Interviewer: What chemical problem does this site on UDP-N-acetylmuramate--alanine ligase from Pseudomonadota pose?

Designer: Its strands and loops mix greasy side chains with acids, hydroxyls and histidines. A binder has to cover that surface while compensating polar groups for the water they lose.

Interviewer: The target sequence is: IEEEIREYLALFHGDTQPGILRRLRETALDWMGQLTQFNPYLTGAVLNGTAGVHSDIHLQVFCDNPKEVAIHLLNAGIQYDVSETRHFAGRGAVETLSFIVRDGDGNAVGLHVALYDTNDLRGAVRADARGRQARANAASVRALLDVG

The starting 68-residue minibinder is: GERYRYRFRNEIAREMFRVKLEAFLRAHGINLDADAIVDGLSDEEIEAAHEGLLEDNFSYPEFLARFV

Predicted starting complex, target first:
């Protein structure tokens, strides 16, 4: 019985159905539009295509005054959690704001916004040795959605 | 300050996890009580789950195995 439950649930974690990934990317893009003044980038499983039905959306913002991001959320009536997460370059911790959003089907999706300063941006957009980017701006996310 | 922010964080993180767990159970037809599970978790357990979600390192199947 327990084995059957684990096997059933594992199927959903490994399922990257195109429709699920598309909805998550659309939700991410919508929120990147709402946060455009903070230079938002998409990262994580939703970017790299490994996201499943209940994957969270991970955004990074790059701005000089991260308190303005929190104020933006408060003005929108959004209750958020604050945590510390690892800097992408391994240098200490950054604050991350976490809250629930709704996708196009009304499903609850976790959204995490890591708050970087503008000085972090140069390292963030550097491609790896294979020319791949660890994060994508809104134009790049739109391009992924257009390819299908 | 920090102590106040920490306490506020745990309350919101618990509610976020409740909403997500409830959605997962419903989507997969799993007959477990999300409220009972979440209300029974310590603040430390909620913090650990939230950190897992923040790092893309949380497994609902592994978590739920503790309750079957």
């Amino acid at each position: 019985i327990e084995e059957e439950i684990r096997e059933y649930l594992a199927l959903f974690h490994g399922d990257t159905q195109p429709g699920i990934l598309r909805r998550l990317r659309e939700t991410a893009l919508d929120w990147m539009g709402q946060l455009t003044q903070f230079n938002p980038y998409l990262t994580g499983a939703v970017l790299n295509g490994t996201a499943g039905v209940h994957s969270d959306i991970h955004l990074q913002v790059f701005c000089d005054n991260p308190k303005e991001v929190a104020i933006h959320l408060l003005n929108a009536g959004i209750q958020y959690d604050v945590s510390e997460t690892r800097h992408f370059a391994g240098r200490g911790a950054v604050e991350t704001l976490s809250f629930i959003v709704r996708d196009g089907d009304g499903n609850a999706v976790g959204l995490h916004v890591a708050l970087y300063d503008t000085n972090d941006l140069r390292g963030a957009v550097r491609a790896d040795a294979r020319g791949r980017q660890a994060r994508a701006n809104a134009a790049s996310v739109r391009a992924l959605l257009d390819v299908g | 300050g920090e102590r106040y922010r920490y306490r506020f964080r745990n309350e919101i993180a618990r509610e976020m996890f409740r909403v997500k767990l409830e959605a997962f159970l419903r989507a997969h037809g799993i007959n477990l009580d999300a409220d009972a599970i979440v209300d029974g978790l310590s603040d430390e357990e909620i913090e650990a789950a939230h950190e897992g979600l923040l790092e893309d390192n949380f497994s609902y199947p592994e978590f739920l195995a503790r309750f079957v």

What kind of evidence do we have?

Designer: All structures and binding outcomes here are computed, and none has been measured. Each candidate is compared with the working design, the best so far, and only improvements are carried forward.

Interviewer: Binder Asp56 hydrogen-bonds to target His58 and the Ala45 backbone, while binder Ser59 grazes target His13. What happens to binding with D56F and S59Y?

Designer: It probably deteriorates sharply, and no reliable placement emerges. Phenylalanine cannot supply those hydrogen bonds, though either edit could be responsible.

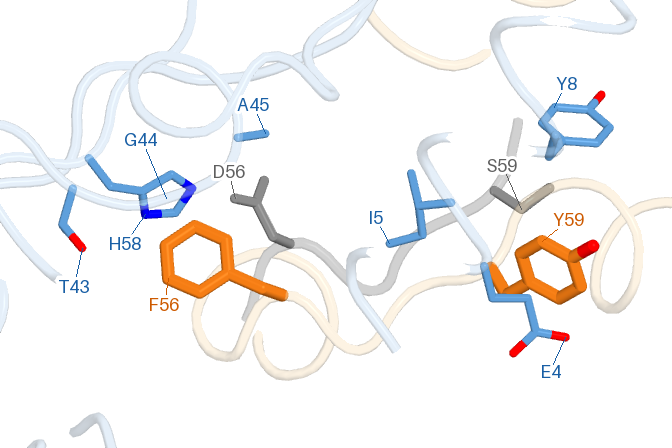
D56F and S59Y, with old side chains gray, new ones orange and target residues, including Ala45 and His58, blue. Throughout, dashed lines are the polar contacts of just the one model drawn; the text follows the consensus of the predictions, so the two can differ.

Interviewer: Lys20, on the binder's first helix, forms a salt bridge with target Asp56, bonds to the His54 backbone and rests against Ile100. Does K20I make the association less stable?

Designer: Yes, far less stable in the prediction, with no dependable arrangement. Losing the charge that pairs with target Asp56 is a likely cause.

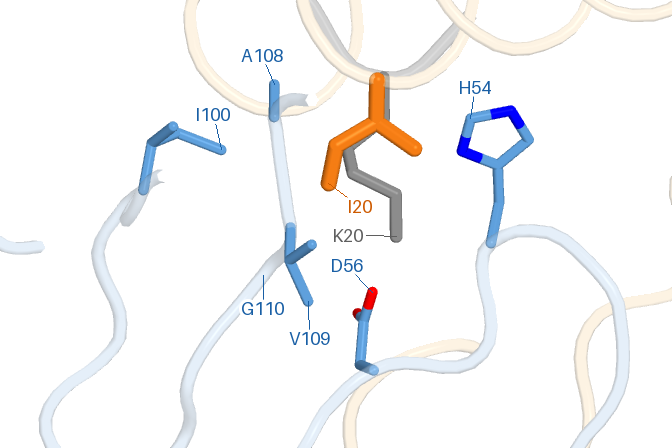
K20I with target His54, Asp56 and Ile100.

Interviewer: How does K20R, replacing that same bridging lysine, stack up against the working design?

Designer: It is predicted to fall behind, and its placement is uncertain. Arginine keeps the charge, so shape apparently matters too.

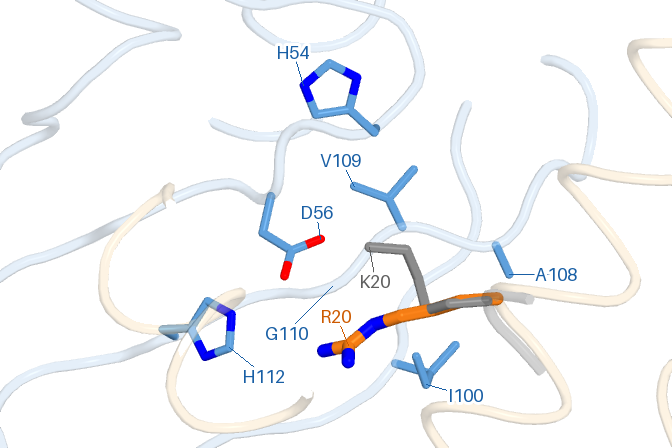
K20R with target His54, Asp56 and Ile100.

Interviewer: Binder Ile12 lies against target Tyr80 and Asp81, and binder Tyr60 brushes target His54. Do I12L and Y60W compromise binding?

Designer: Yes, severely in the model, leaving no trustworthy pose. Altered branching or the larger ring might spoil the fit, but their effects cannot be separated.

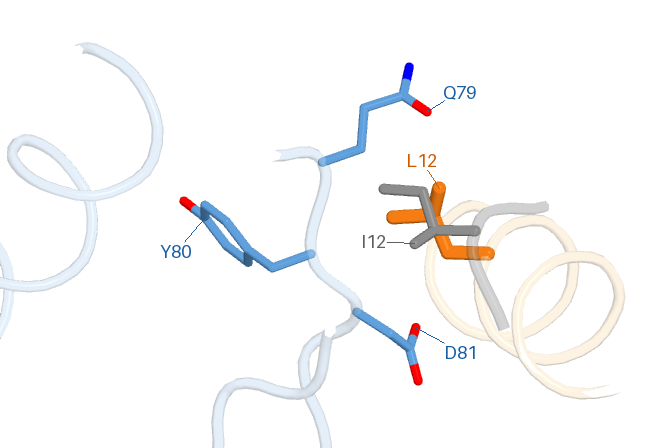
I12L with target Gln79, Tyr80 and Asp81.

Interviewer: Leu53, on the binder's third helix, bonds through its backbone to target His58. How does L53M compare in affinity?

Designer: Predicted affinity closely matches the working design's, so leucine stays. The bond survives, as it needs no particular side chain. Elsewhere, some contacts with target Leu9 disappear and one with Val53 appears.

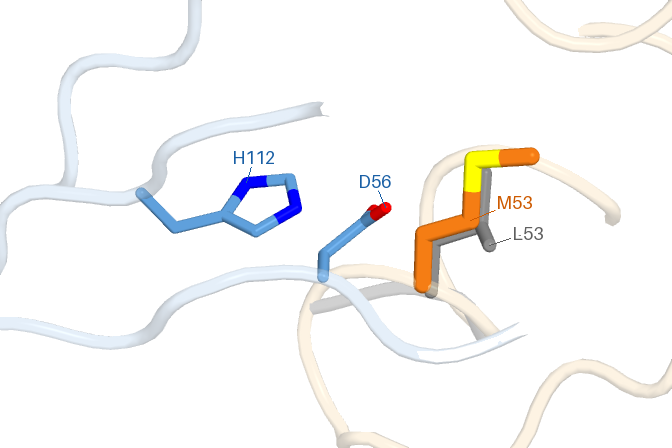
L53M with target Asp56 and His112.

Interviewer: Met16, on the binder's first helix, nestles against target Ser98, Phe99 and Ile100. Imagine a candidate differing only by M16W. How would its affinity compare?

Designer: Much lower affinity is expected, with no clear binding position. The rigid indole may be too bulky against this strand.

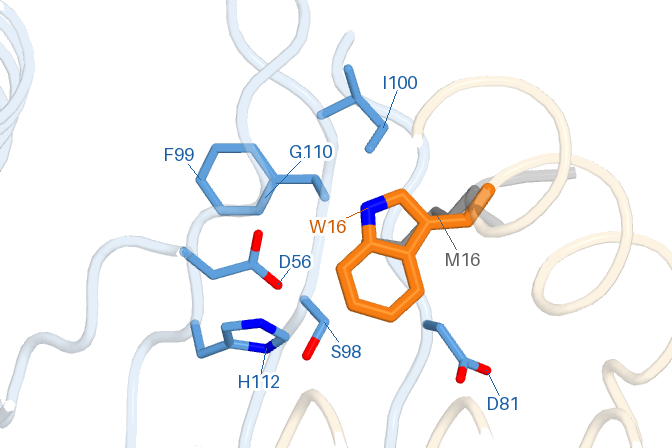
M16W with target Ser98, Phe99 and Ile100.

Interviewer: What happens when M16T replaces that methionine against the same strand?

Designer: Binding probably deteriorates greatly, again without a credible pose. With both larger and smaller residues losing, methionine's flexible reach seems important.

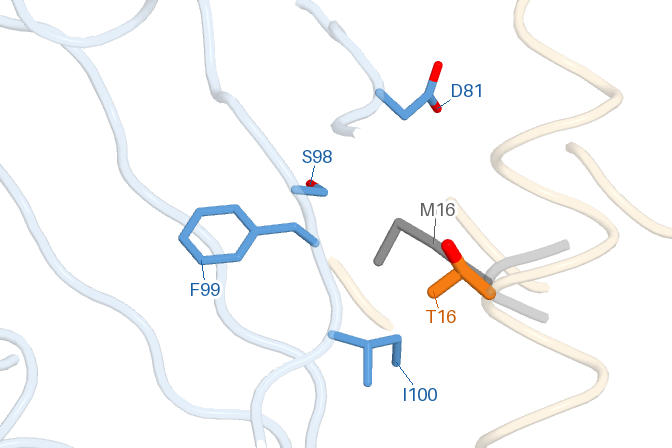
M16T with target Ser98, Phe99 and Ile100.

Interviewer: Binder His28 touches target Leu9 and Phe12, and its backbone bonds to Tyr8. Binder Glu51 has no steady partner. Do H28E and E51Q make the association less stable?

Designer: No, it is predicted to become more stable, and both edits enter the working design. Glu28 only skims target His13, Val53 and His54, and Gln51 grazes target Glu84, while binder Pro61 leaves target Leu9. These contacts don't explain the gain, and neither edit can take sole credit.

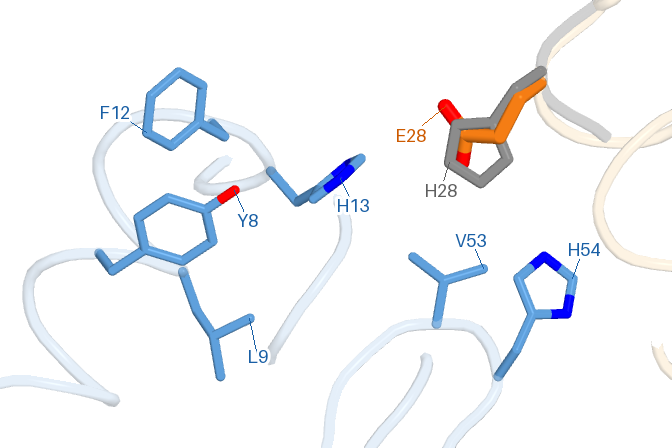
H28E with target Tyr8, Leu9, Phe12 and His54.

Interviewer: Asp56, in a binder loop, now simply leans on target His58. How does D56E stack up?

Designer: It comes out ahead in the prediction and is kept. Glu56 touches target Gly44 and His58 and hydrogen-bonds to the Ala45 backbone. The extra methylene plausibly brings the carboxylate within bonding range.

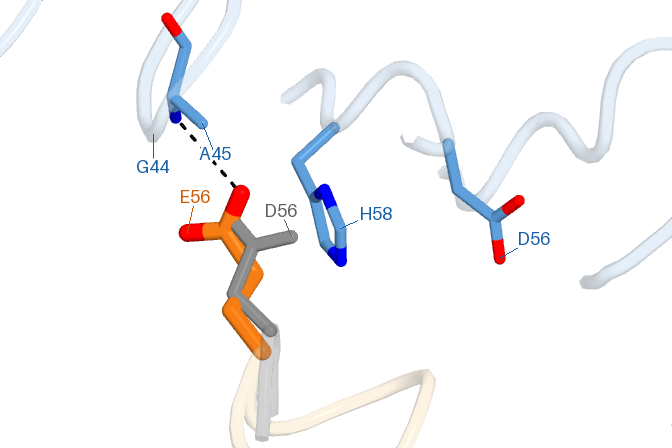
D56E with target Gly44, Ala45 and His58.

Interviewer: Binder Met16 still covers target Ser98 through Ile100, and binder Tyr60 now rests on target His54. Do M16S and Y60H compromise binding?

Designer: Yes, the computed loss is large, and the complex is poorly defined. Serine's short reach fits the earlier threonine result, although Y60H may contribute.

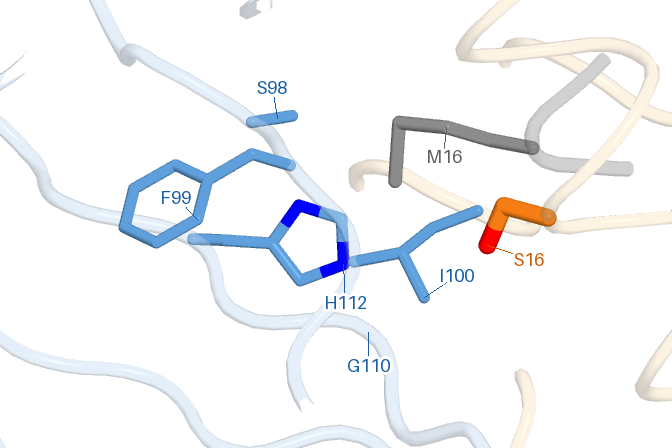
M16S with target Ser98, Phe99 and Ile100.

Interviewer: Leu54, on the binder's third helix, sits against target Thr85, Thr96 and His112. How does L54Q compare in affinity?

Designer: It is predicted to fall short. Gln54 adds hydrogen bonds to target Ser83, Ser98 and, through its backbone, His58, but loses Thr96. Those bonds may not repay the cost of burying an amide where leucine fits.

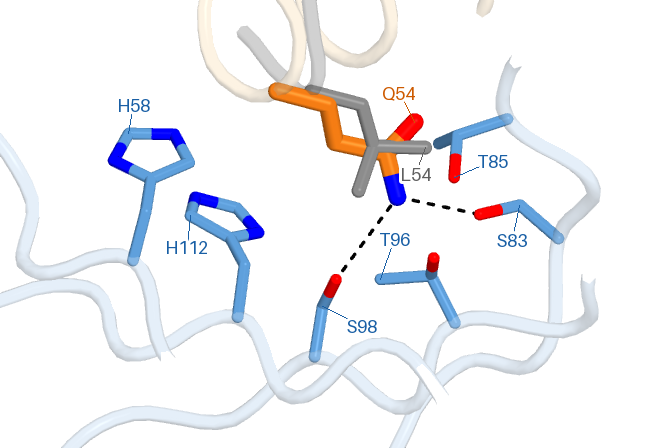
L54Q with target Ser83, Thr85, Thr96 and Ser98.

Interviewer: Neighboring binder Glu55 has no lasting target contact. Imagine only E55I changing. How would affinity compare?

Designer: Expected affinity is comparable, so glutamate stays. Isoleucine finds no partner either, which may be why the change matters little.

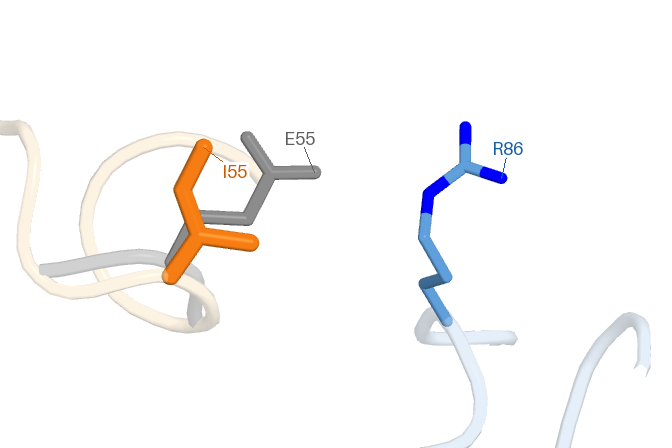
E55I with target Arg86.

Interviewer: Binder Ala23 lightly touches target His54, which binder Tyr60 lies against. What happens with A23Q and Y60K?

Designer: Binding probably deteriorates a great deal. Gln23 bonds to the target's Ala108 backbone, but Lys60 has no steady contact, the binder shifts, and its His50 loses a bond to target Asp81. Crowding at position 23 or losing the aromatic ring could be responsible.

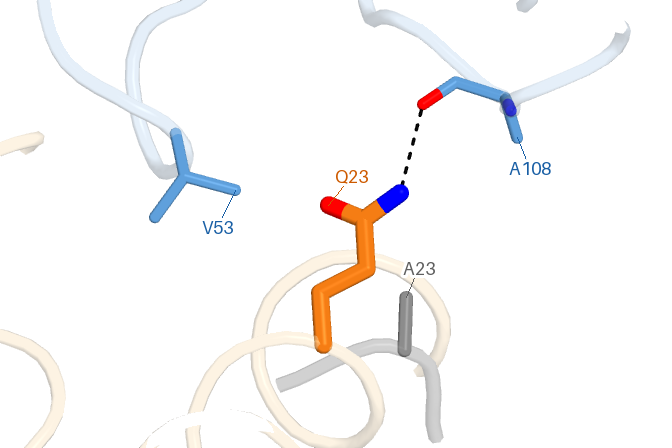
A23Q with target Val53 and Ala108.

Interviewer: Binder Lys20 currently pairs with target Asp56 and touches Ile100. Does K20R make the association less stable in this updated background?

Designer: Yes, the modelled association is less stable. Arginine retains both the salt bridge and the Ile100 contact, so the contacts don't explain the loss. Its broader tip may fit less comfortably.

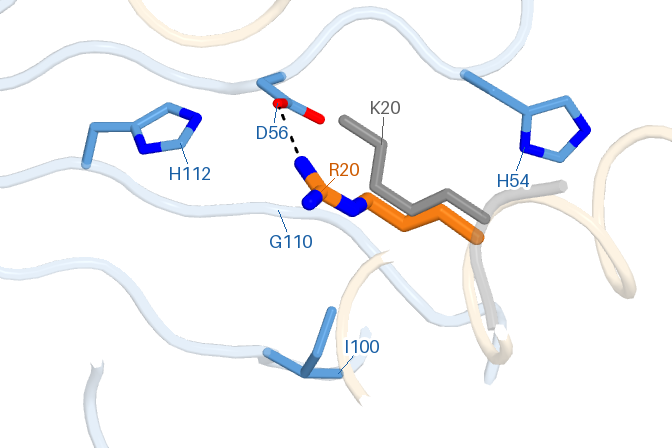
K20R with target Asp56, Ile100 and His112.

Interviewer: Binder Ala13 just reaches target Asp81. How does A13G stack up when combined with K20R at that salt bridge?

Designer: Behind the working design, by prediction. Gly13 still grazes target Asp81 and Arg20 keeps the bridge, but the binder moves, losing contact with target Gln79 and bonds to Asp81 and Glu84. Glycine may loosen the helix, though K20R alone already loses ground.

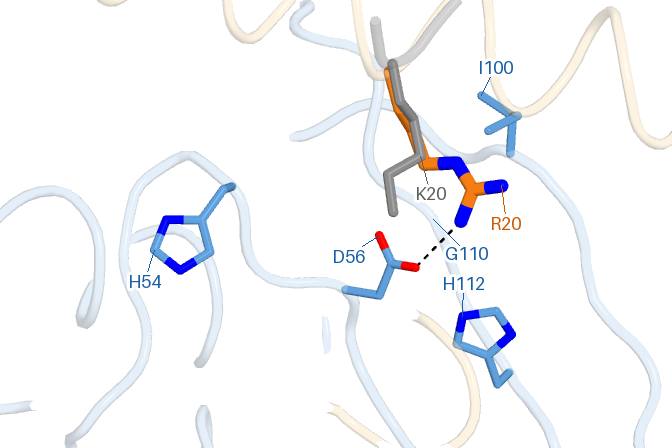
K20R with target His54, Asp56 and Ile100.

Interviewer: Binder Leu53 still makes its backbone bond to target His58. Does L53S compromise binding?

Designer: No, it's a predicted improvement, and it joins the working design. Ser53 gives up that bond and only brushes target Asp56, His58 and His112. Meanwhile binder Met16 gains target Gly110, binder Val19 gains target Ala108, and binder Lys20 trades target Ile100 for His54. A smaller residue may let the first helix settle in a way that leucine and methionine do not.

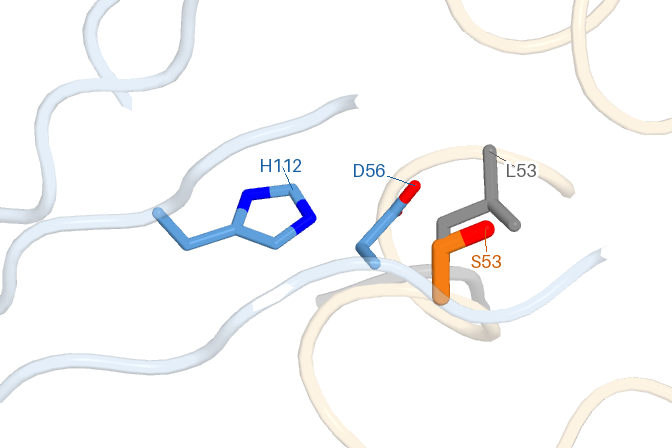
L53S with target Asp56 and His112.

Interviewer: Binder Leu54 remains against target Thr85, Thr96 and His112. How does L54V compare in affinity?

Designer: Its computed affinity falls short. Valine keeps both threonines and gains a backbone bond to target His58, but misses His112, and the pose shifts. Together with the glutamine result, this suggests that both length and nonpolar character matter.

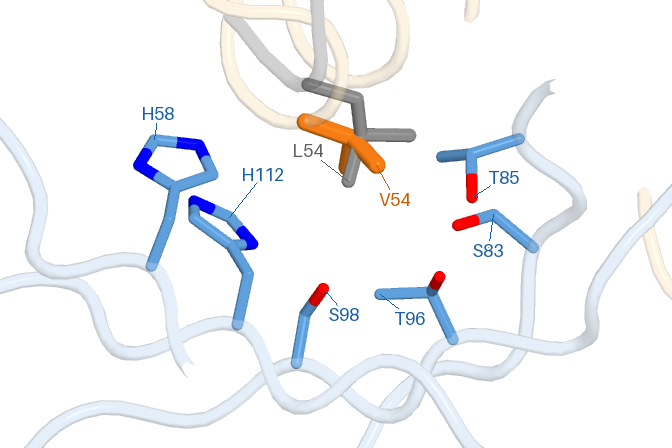
L54V with target Thr85, Thr96 and His112.

Interviewer: Binder Ser53 skims target Asp56, His58 and His112, while binder Glu55 lacks a partner. Imagine S53K with E55D. How would affinity compare?

Designer: Lower affinity is predicted. Lys53 bonds to the target's His54 backbone and forms a salt bridge with its Asp56, while binder Lys20 loses its own bridge. The lysines may compete for one acid. Binder Asp55 makes no steady contact, but could weaken the helix.

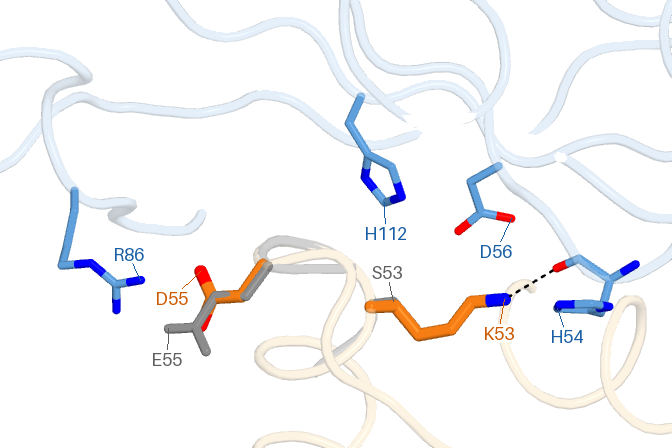
S53K and E55D with target His54, Asp56 and Arg86.

Interviewer: Phe67, on the binder's fourth helix, has no persistent target contact. What happens with F67V?

Designer: Binding probably stays level, so phenylalanine remains. Valine makes no contact either, consistent with a position outside the interface.

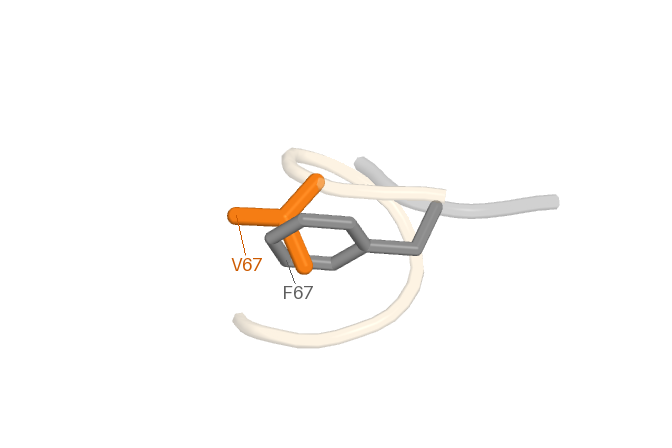
F67V, with no target residue close enough to draw.

Interviewer: Which design is best overall?

Designer: The one carrying H28E, E51Q, L53S and D56E. It is predicted to bind far better than the start, with a confidently modelled interface.

Its sequence is: GERYRYRFRNEIAREMFRVKLEAFLRAEGINLDADAIVDGLSDEEIEAAHQGSLEENFSYPEFLARFV

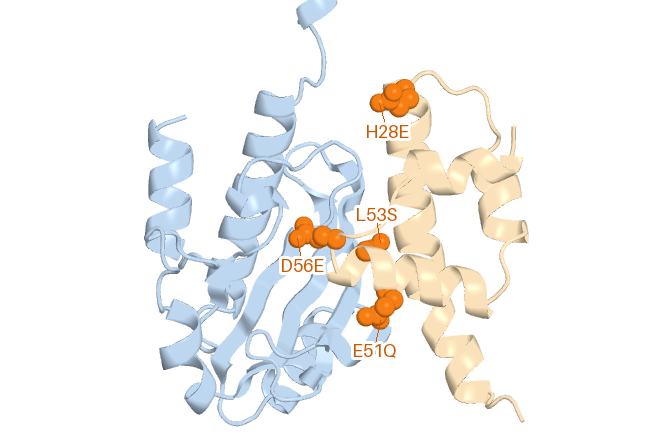
The final complex, with the target pale blue, the binder pale orange and side chains that differ from the start as orange spheres.

Interviewer: What does this target want from a binder?

Designer: The predictions favor well-fitted nonpolar side chains over the strands: flexible Met16 against target Ser98 through Ile100, and Leu54 spanning target Thr85, Thr96 and His112. At the loops, they favor binder Lys20 paired with target Asp56, and binder Glu56 reaching the target's Ala45 backbone. Small serine suits binder position 53.

Binder Ile12, against target Gln79 through Asp81, and binder Tyr60, against target His54, look worth keeping, though neither is edited alone. Likewise, binder Glu28 and Gln51 are supported only as a pair.

On the binder, the predictions argue against bulky or short residues at 16, arginine or isoleucine at 20, polar or shorter residues at 54, and possibly a competing lysine at 53. Extra hydrogen bonds alone are no assurance of better predicted binding here.